User: The target is the chemotaxis response regulator protein-glutamate methylesterase CheB from an Omnitrophica bacterium, possibly just one domain of it.
Target sequence: MMIKKILVIDDDATSVHLMQARLKEKGFEVIVANDGDVGLEKASVINPDLIILDVEMPRMNGYTFMTALKKDEKLKSTRVIVLTSNKDTAPIFARKGIKVYLIKPVDFDKLFEAIDMMSQLS
Starting binder, a 94-residue minibinder: GVVVRQDGDSALDVFVPGGLRVEVLARDDFVLVNISDPKGGYMFPLESIRDLELMIRHLKRLRDETDSPDDKIVYATAVRFVEGALARARRRAQ

Backbone model:
């Protein structure tokens, strides 16, 4: 599976802008959302190949986002890379089918390796 | 040099102080691999034989691509540990 369209969901404007720039530089089409509700709406419209999700958002945490995503018939199989500052939460999200986590701060070389690995794991 | 900390078949923590670290937690129903260095990290929960096979290939690629002798040892040690987990997973599937 080839990943071309990426939705980044993160409430930190500086992090989002940097991630968008670095991903676009690598040739990805990048759409951004600054909260989970906006992210779900955009995902429904654009049908991304990959969602990069910061699970530590104040209005809608990543667990709530993943629950909503898995209930949506069109989006439940969408691939997700989770960004977290707490590696201890990984087993919780594994039950939601998350196969890749990035530990903040984001290292872009590791992000690109994770995207490549995601394309192979499925 | 490289530091290796291992709890039997269930956990591995192999690292270069101040550098590359690979942590593996192995259970009957999943294997968790965390790869990190001072710039950041990524983590992979692996639940199937196919996932374990892909992770071994990934770790071997990282081992072969680095020019650091110590990093090669870290990745090679992780490969052996995950290969053990794969062998056990295959036996449970029989």
């Amino acid at each position: 599976m080839m990943i071309k369209k990426i939705l980044v969901i993160d409430d930190d404007a500086t992090s989002v802008h940097l991630m968008q720039a670095r991903l676009k530089e690598k040739g990805f089409e990048v759409i951004v959302a600054n909260d989970g509700d906006v992210g779900l709406e955009k995902a429904s419209v654009i049908n991304p190949d990959l969602i990069i999700l910061d699970v530590e958002m104040p209005r809608m945490n990543g667990y709530t986002f993943m629950t909503a995503l898995k209930k949506d018939e069109k989006l439940k199989s969408t691939r997700v890379i989770v960004l977290t500052s707490n590696k201890d939460t990984a087993p919780i999200f594994a039950r939601k089918g998350i196969k890749v986590y990035l530990i903040k701060p984001v290292d872009f070389d590791k992000l690109f390796e994770a995207i490549d690995m995601m394309s192979q794991l499925s | 040099g490289v530091v290796v900390r291992q709890d039997g078949d269930s956990a591995l923590d192999v690292f270069v102080p101040g550098g590359l670290r690979v942590e593996v937690l192995a259970r009957d129903d999943f294997v968790l691999v965390n790869i990190s260095d001072p710039k950041g990290g990524y983590m992979f929960p692996l639940e199937s034989i196919r996932d374990l096979e892909l992770m071994i290939r990934h770790l071997k690629r990282l081992r072969d691509e680095t020019d650091s002798p110590d990093d090669k040892i870290v990745y090679a040690t992780a490969v052996r540990f995950v290969e053990g987990a794969l062998a056990r997973a295959r036996r449970r599937a029989q």
The structures and the binding verdicts below are all computed from predicted models, and none is a measurement. Round one makes two mutations together: S36Y on strand 4 and G41A on strand 5. How does the pair fare?

Expert: It brings a large predicted loss, so the starting design stays the incumbent. Before the change, the binder's S36 only grazes the target's K110, while G41 forms a backbone-to-backbone hydrogen bond with the target's I103. With Y36 and A41 in place, the model no longer settles on a trustworthy placement. Both mutations add bulk, which may be the trouble, but the pair can't be separated.

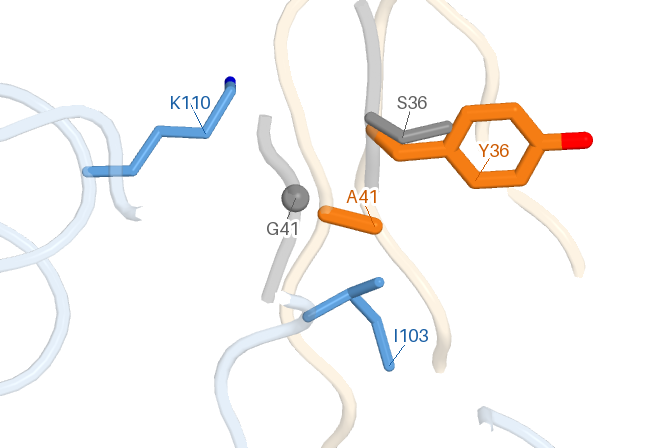
The binder's S36Y and G41A near the target's I103 and K110, with old side chains in gray, new ones in orange and the target's residues in blue. The close-ups each come from a single predicted structure, whose polar contacts are dashed; the text goes by what most predictions agree on, which may be fewer bonds.

User: Round two also has two mutations, N34S on strand 4 and Y42M on strand 5. What do they do?

Expert: Computed binding stays about level, and the incumbent is kept. N34 lightly touches the target's K87 and I103, and S34 keeps only the K87 touch. Y42 lies against the target's L102, K110 and E113 and hydrogen-bonds to E113. M42 gives up that bond but keeps all three neighbours and adds A114. The binder's H58 also picks up a hydrogen bond to E113, which may help offset the one lost.

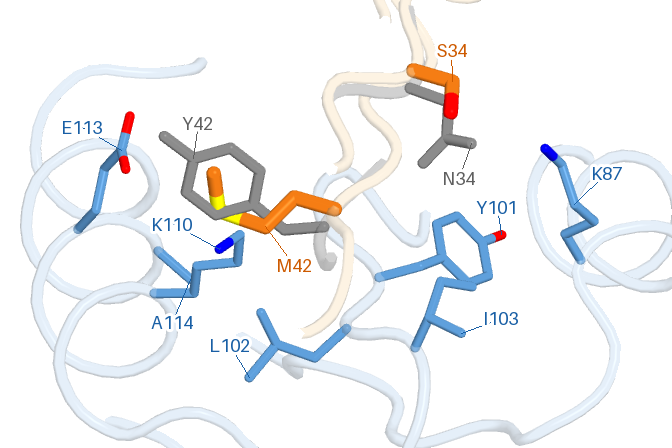
N34S and Y42M on the binder, shown with the target's K87, Y101, L102, I103, K110, E113 and A114.

User: Round three returns to position 42 with a single mutation, Y42W. Does a larger aromatic suit the spot?

Expert: No, Y42W is predicted to weaken binding, and the incumbent stands. Y42's contacts with the target's L102, K110 and E113, including its hydrogen bond to E113, can't be traced in the variant because its predicted pose is unreliable. Tryptophan is bulkier than tyrosine, and that extra size is a possible reason.

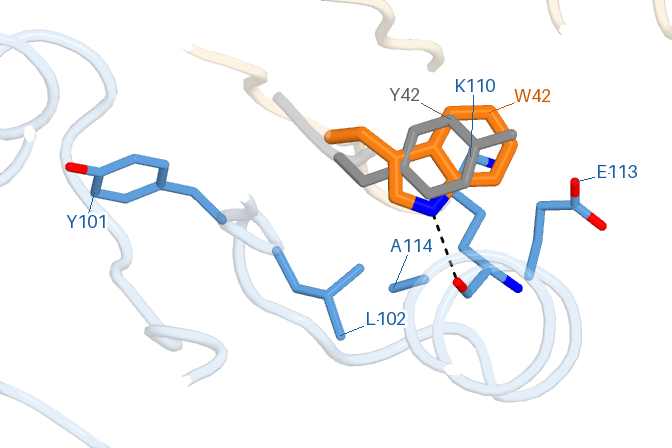
Y42W on the binder, with the target's Y101, L102, K110, E113 and A114.

User: Round four is D37M, on strand 4. What happens when that acid becomes a hydrophobic residue?

Expert: The mutation is predicted to destabilize the complex severely, so it is dropped. D37 has mixed surroundings: it forms a salt bridge with the target's K110 but also sits near D107, which carries the same negative charge. Methionine removes the repulsion and the attraction together, and no dependable pose remains. The likeliest reading is that the salt bridge is worth more than relief from D107.

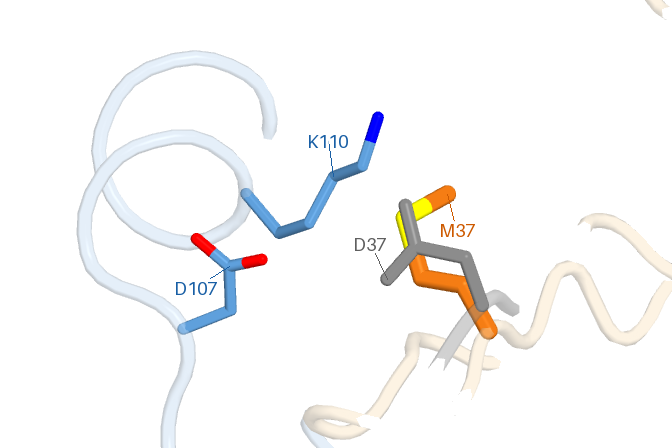
D37M on the binder, beside the target's D107 and K110.

User: Round five trims a side chain on helix 1, L54V. Is a smaller hydrophobic residue better or worse there?

Expert: Much better: affinity is expected to be strongly enhanced, and L54V becomes part of the new incumbent. L54 touches only the target's L121, whereas V54 reaches M117, Q120 and L121. Nearby, M43 gains contact with the target's I103, and the side chains of R50 and D51 hydrogen-bond to the backbone of Q120 and S122 respectively. Perhaps the slimmer valine simply fits better among these neighbours.

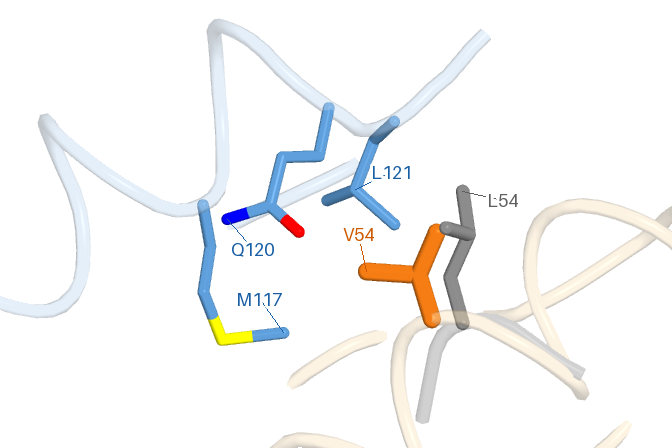
L54V on the binder, with the target's M117, Q120 and L121.

User: With V54 in place, round six tries M43L on strand 5. Can one hydrophobic residue stand in for another?

Expert: Not here, since computed binding goes down and M43 stays. M43 lies against the target's K87, A90, Y101 and I103, and its backbone bonds to the backbone of Y101. L43 keeps that backbone bond and the contacts with A90 and Y101, but loses K87 and I103. Leucine is shorter than methionine, which probably explains the reduced reach.

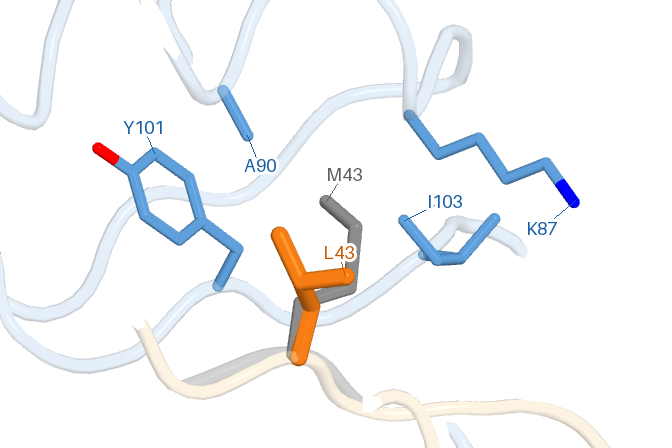
M43L on the binder, with the target's K87, A90, Y101 and I103.

User: Round seven changes two helix 1 positions at once, V54L and H58R. What is the result?

Expert: A large predicted loss, so V54 and H58 both remain. V54 had been touching the target's M117, Q120 and L121, and H58 had been touching M117. In the double mutant, neither position has a pose worth trusting. V54L alone would simply restore the starting design, which ranks well below the incumbent but does have a readable interface. That makes H58R the likelier source of the lost pose, though H58R is never tried by itself.

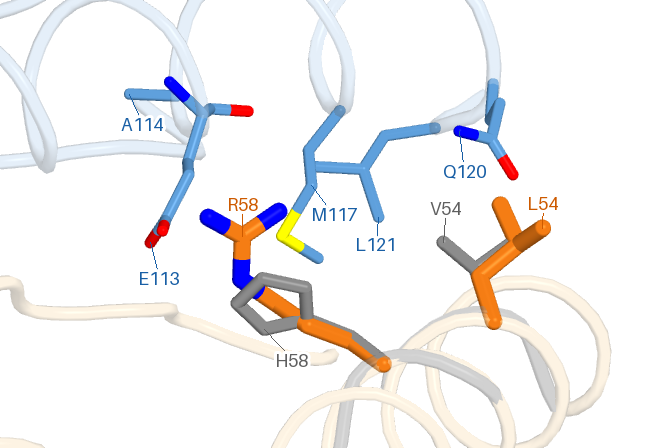
V54L and H58R laid onto the earlier design's pose, with the target's E113, A114, M117, Q120 and L121.

User: Round eight brings back Y42M, now paired with L62K on helix 1. How does this pair do?

Expert: It is predicted to strengthen binding, and both mutations are carried forward. M42 again trades Y42's hydrogen bond with the target's E113 for contact with A114, while keeping L102, K110 and E113. L62 only skims E113, but K62 lies against it and forms a salt bridge, as opposite charges allow. H58 hydrogen-bonds to E113 as well. The gain belongs to the pair, because neither mutation is tested alone on this background.

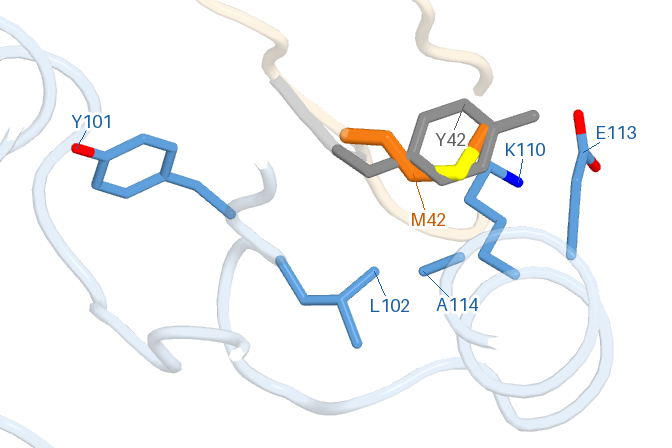
Y42M on the binder, with the target's Y101, L102, K110, E113 and A114.

User: Round nine combines F44I on strand 5 with K62N on helix 1. Does the interface tolerate both?

Expert: Poorly: the pair is predicted to weaken binding by a wide margin, and F44 and K62 are retained. I44 still meets the target's V100 and M117, just as F44 did. N62 loses the salt bridge to E113, which fits asparagine's lack of charge. Elsewhere, M42 shifts from K110 and E113 towards V100, and V54 lets go of M117. Which mutation does more of the harm is left open.

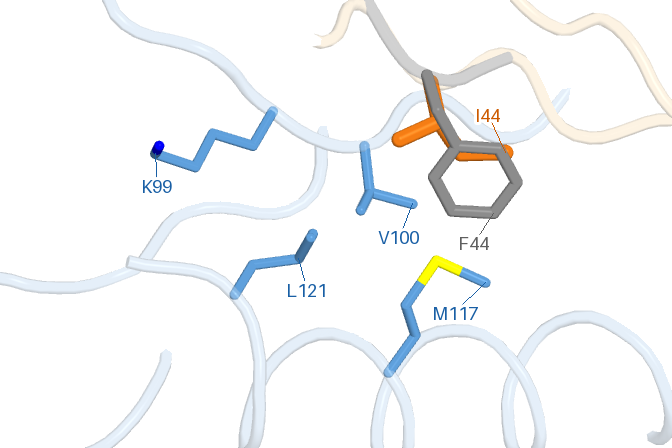
F44I on the binder, with the target's K99, V100, M117 and L121.

User: Round ten is a tiny change, G40A, at the start of strand 5. Does one methyl group matter?

Expert: Apparently it matters a lot, because the complex is predicted to be strongly destabilized, and G40 is kept. G40 has only slight contact with the target's K110, and A40 actually makes more of it. In exchange, the neighbouring K39 loses its contact with the target's D107. The added methyl may crowd this stretch, but the contact changes alone look too small to explain such a drop.

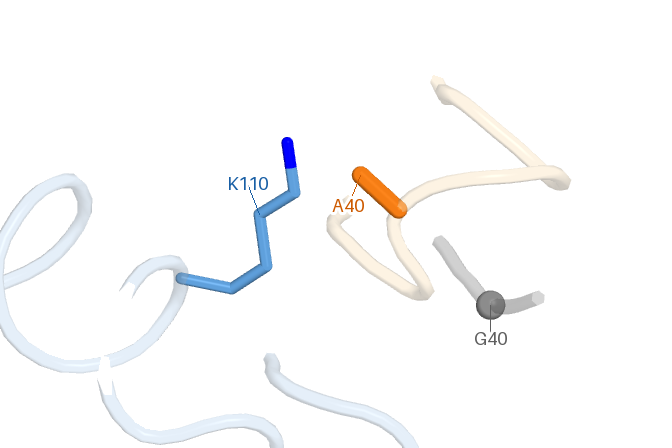
G40A near the target's K110, with the old binder laid onto the new pose.

User: Round eleven puts a polar side chain at position 42, M42Q. Could extra hydrogen bonds help?

Expert: They don't rescue it: affinity is expected to fall sharply, and M42 stays. Q42 does gain hydrogen bonds, one to the backbone of the target's K110 and one to E113. It still touches L102 and K110, but the contact with A114 is gone, and so is H58's hydrogen bond to E113. Glutamine is more polar than methionine, so the new bonds may not repay the cost of burying it.

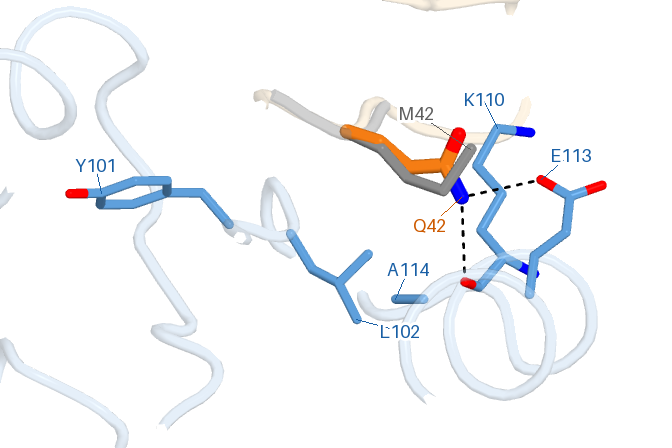
M42Q on the binder, with the target's Y101, L102, K110, E113 and A114.

User: Round twelve keeps position 42 hydrophobic but makes it aromatic, M42F. Is that a better match?

Expert: No, computed binding goes down steeply and the incumbent is unchanged. F42 holds on to the target's L102, K110 and E113 and loses only A114. That one contact can't be the whole story, since Y42 never touched A114 either. Phenylalanine does lack the hydroxyl of tyrosine, so it can't make Y42's side-chain hydrogen bond to E113, which may be part of the reason.

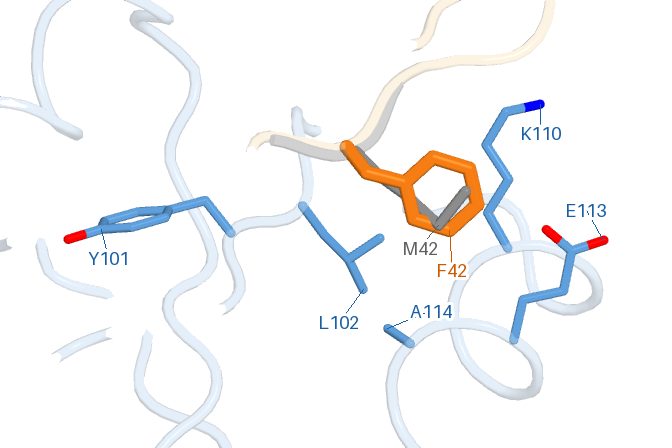
M42F on the binder, with the target's Y101, L102, K110, E113 and A114.

User: Round thirteen is L46N, at the far end of strand 5. What does a polar residue do there?

Expert: It causes a large predicted loss, so L46 remains. L46 has only a light touch on the target's L121, and N46 has no lasting contact at all. The effects spread: D51 loses its contact with L121 and its side chain's hydrogen bond to the backbone of S122, and M42 drops A114. Asparagine is a poor partner for a leucine, which probably contributes.

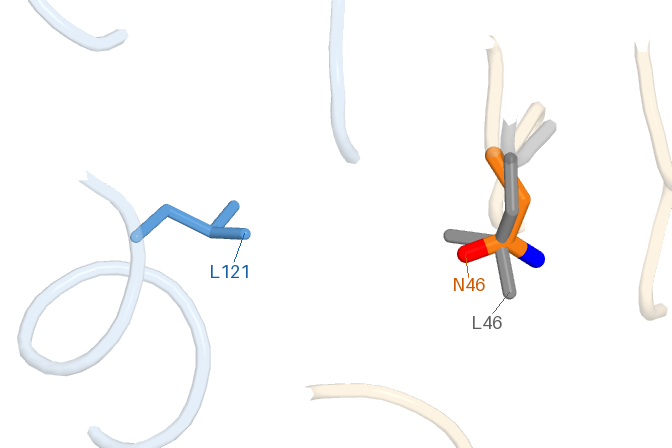
L46N on the binder, beside the target's L121.

User: Round fourteen revisits position 37 with D37T and adds M55L on helix 1. Can the pair hold?

Expert: It can't, by these predictions: the loss is large, and D37 and M55 are both kept. T37 is uncharged, so the salt bridge to the target's K110 disappears, leaving faint contact with K110 and D107. Position 55 looks much the same before and after, with a slight touch on M117. L46 gains contact with L121 while M43 loses I103. The missing salt bridge is the natural suspect, but M55L can't be cleared.

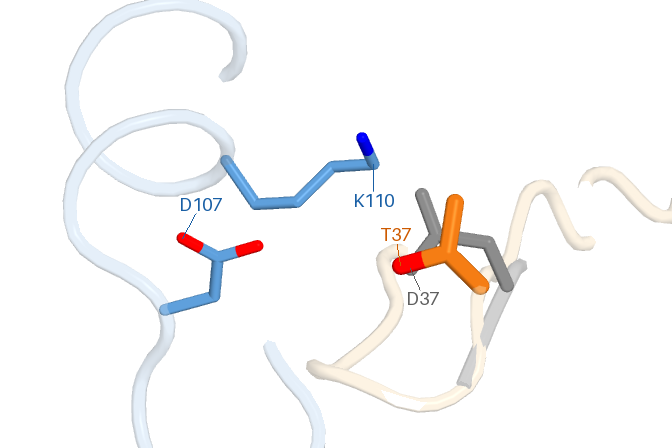
D37T on the binder, with the target's D107 and K110.

User: Round fifteen reverses the charge at position 62, K62E. What follows?

Expert: K62E is predicted to weaken binding, and K62 stays. Where K62 forms a salt bridge with the target's E113, E62 places a second negative charge close to it. H58 also loses both its hydrogen bond to E113 and its contact with that residue. Repulsion between like charges is a reasonable explanation.

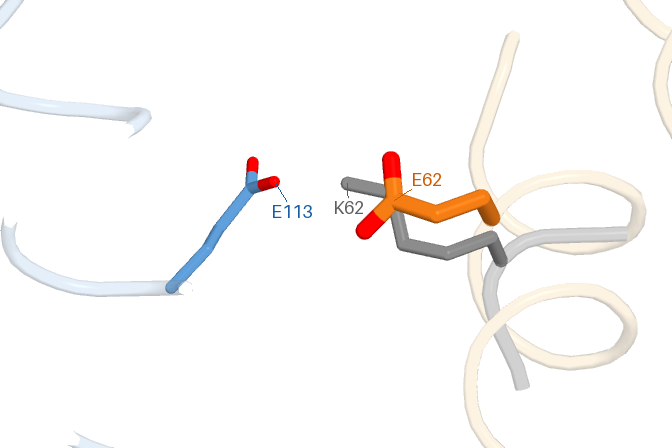
K62E on the binder, beside the target's E113.

User: Round sixteen is P45H on strand 5. What happens when the proline goes?

Expert: The complex is predicted to be greatly stabilized, and P45H joins the incumbent. P45 lies against the target's A94, K99 and Y101. H45 keeps only A94 of those, but its backbone now hydrogen-bonds to the backbone of K99, and L46 gains contact with L121. Some contacts are lost too: M42 leaves L102 and A114, and H58 gives up its bond to E113. Proline's ring limits backbone hydrogen bonding, so removing it plausibly permits the new strand contact.

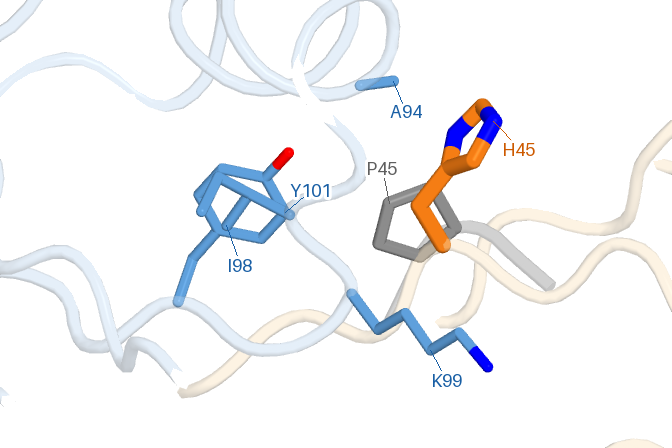
P45H on the binder, with the target's A94, I98, K99 and Y101.

User: Round seventeen takes position 62 back to its original residue, K62L, now alongside H45. Does it matter?

Expert: Hardly: there is no clear predicted gain or loss, and K62 is kept. The salt bridge to the target's E113 goes, leaving L62 with a passing touch on the same residue, while R50 gains contact with S122. On this background, then, the salt bridge seems to add little.

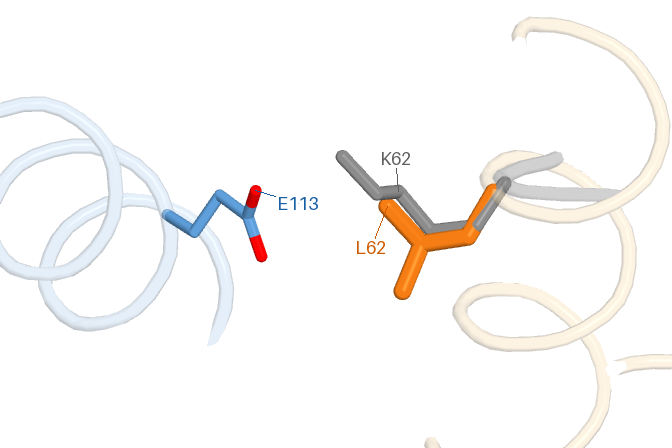
K62L on the binder, beside the target's E113.

User: Round eighteen enlarges a strand 4 residue, L32F. Does the extra size pay off?

Expert: Computed binding is essentially unchanged, so L32 stays. L32 only just meets the target's A90, and F32 makes fuller contact, as a larger side chain might. That added contact brings no clear predicted benefit.

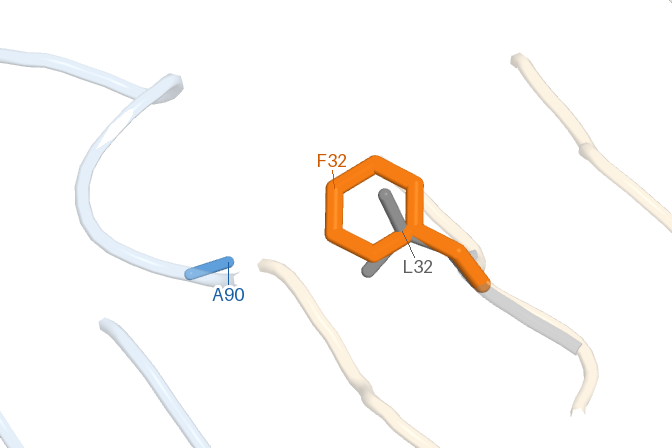
L32F on the binder, beside the target's A90.

User: Which design stands best at the end, and what does it carry?

Expert: The best is the round sixteen design, which has four mutations relative to the start: Y42M, P45H, L54V and L62K. It is predicted to bind far better than the starting design, through a confidently modelled interface.
Final sequence: GVVVRQDGDSALDVFVPGGLRVEVLARDDFVLVNISDPKGGMMFHLESIRDLEVMIRHLKRKRDETDSPDDKIVYATAVRFVEGALARARRRAQ

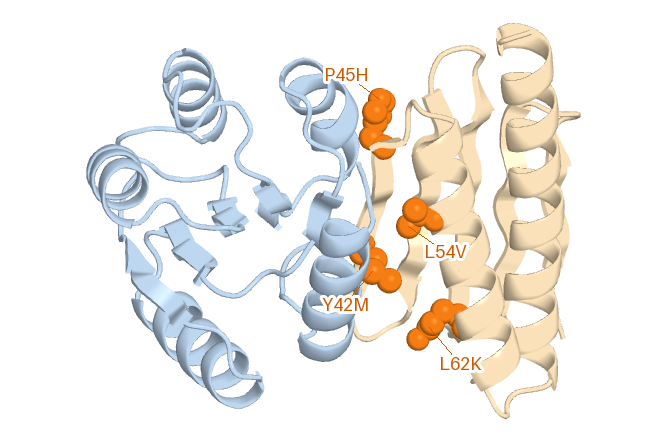
The whole final complex, with the target in pale blue, the binder in pale orange and the side chains that differ from the start as orange spheres.

User: So what does this target want from a binder?

Expert: The predictions favor a strand that pairs with the target's edge, backed by a helix with small hydrophobic and charged contacts. On strand 5, the backbones of G41, M43 and H45 bond to those of the target's I103, Y101 and K99. Position 45 favors histidine over proline. Position 43 favors methionine over the shorter leucine. G40 should stay glycine, while G41A is only known to fail alongside S36Y.

Position 42 is selective. Methionine and tyrosine both work, whereas tryptophan, phenylalanine and glutamine all lose, and no single contact explains why. Position 46 needs a hydrophobic residue such as leucine near L121. F44 is worth keeping beside V100 and M117, though its isoleucine swap was tested only together with K62N.

On helix 1, valine at 54 is favored over leucine against M117, Q120 and L121. H58 is best left alone, with the caution that H58R was never isolated.

Charge needs matching. An acid at 37 suits K110: methionine there fails alone, and threonine fails alongside M55L. Position 62 accepts lysine or leucine about equally in the final background, but glutamate beside E113 is unfavorable. E23, D51 and R61 form salt bridges with the target's K87, K99 and D116. None of the three was varied, so keeping them is a sensible inference from the model, not a tested lesson.

Avoid extra bulk at G40, polar replacements at 42 and 46, and negative charge near E113. More contact isn't a reliable guide by itself: G40A and L32F both gain some, yet neither is predicted to improve binding.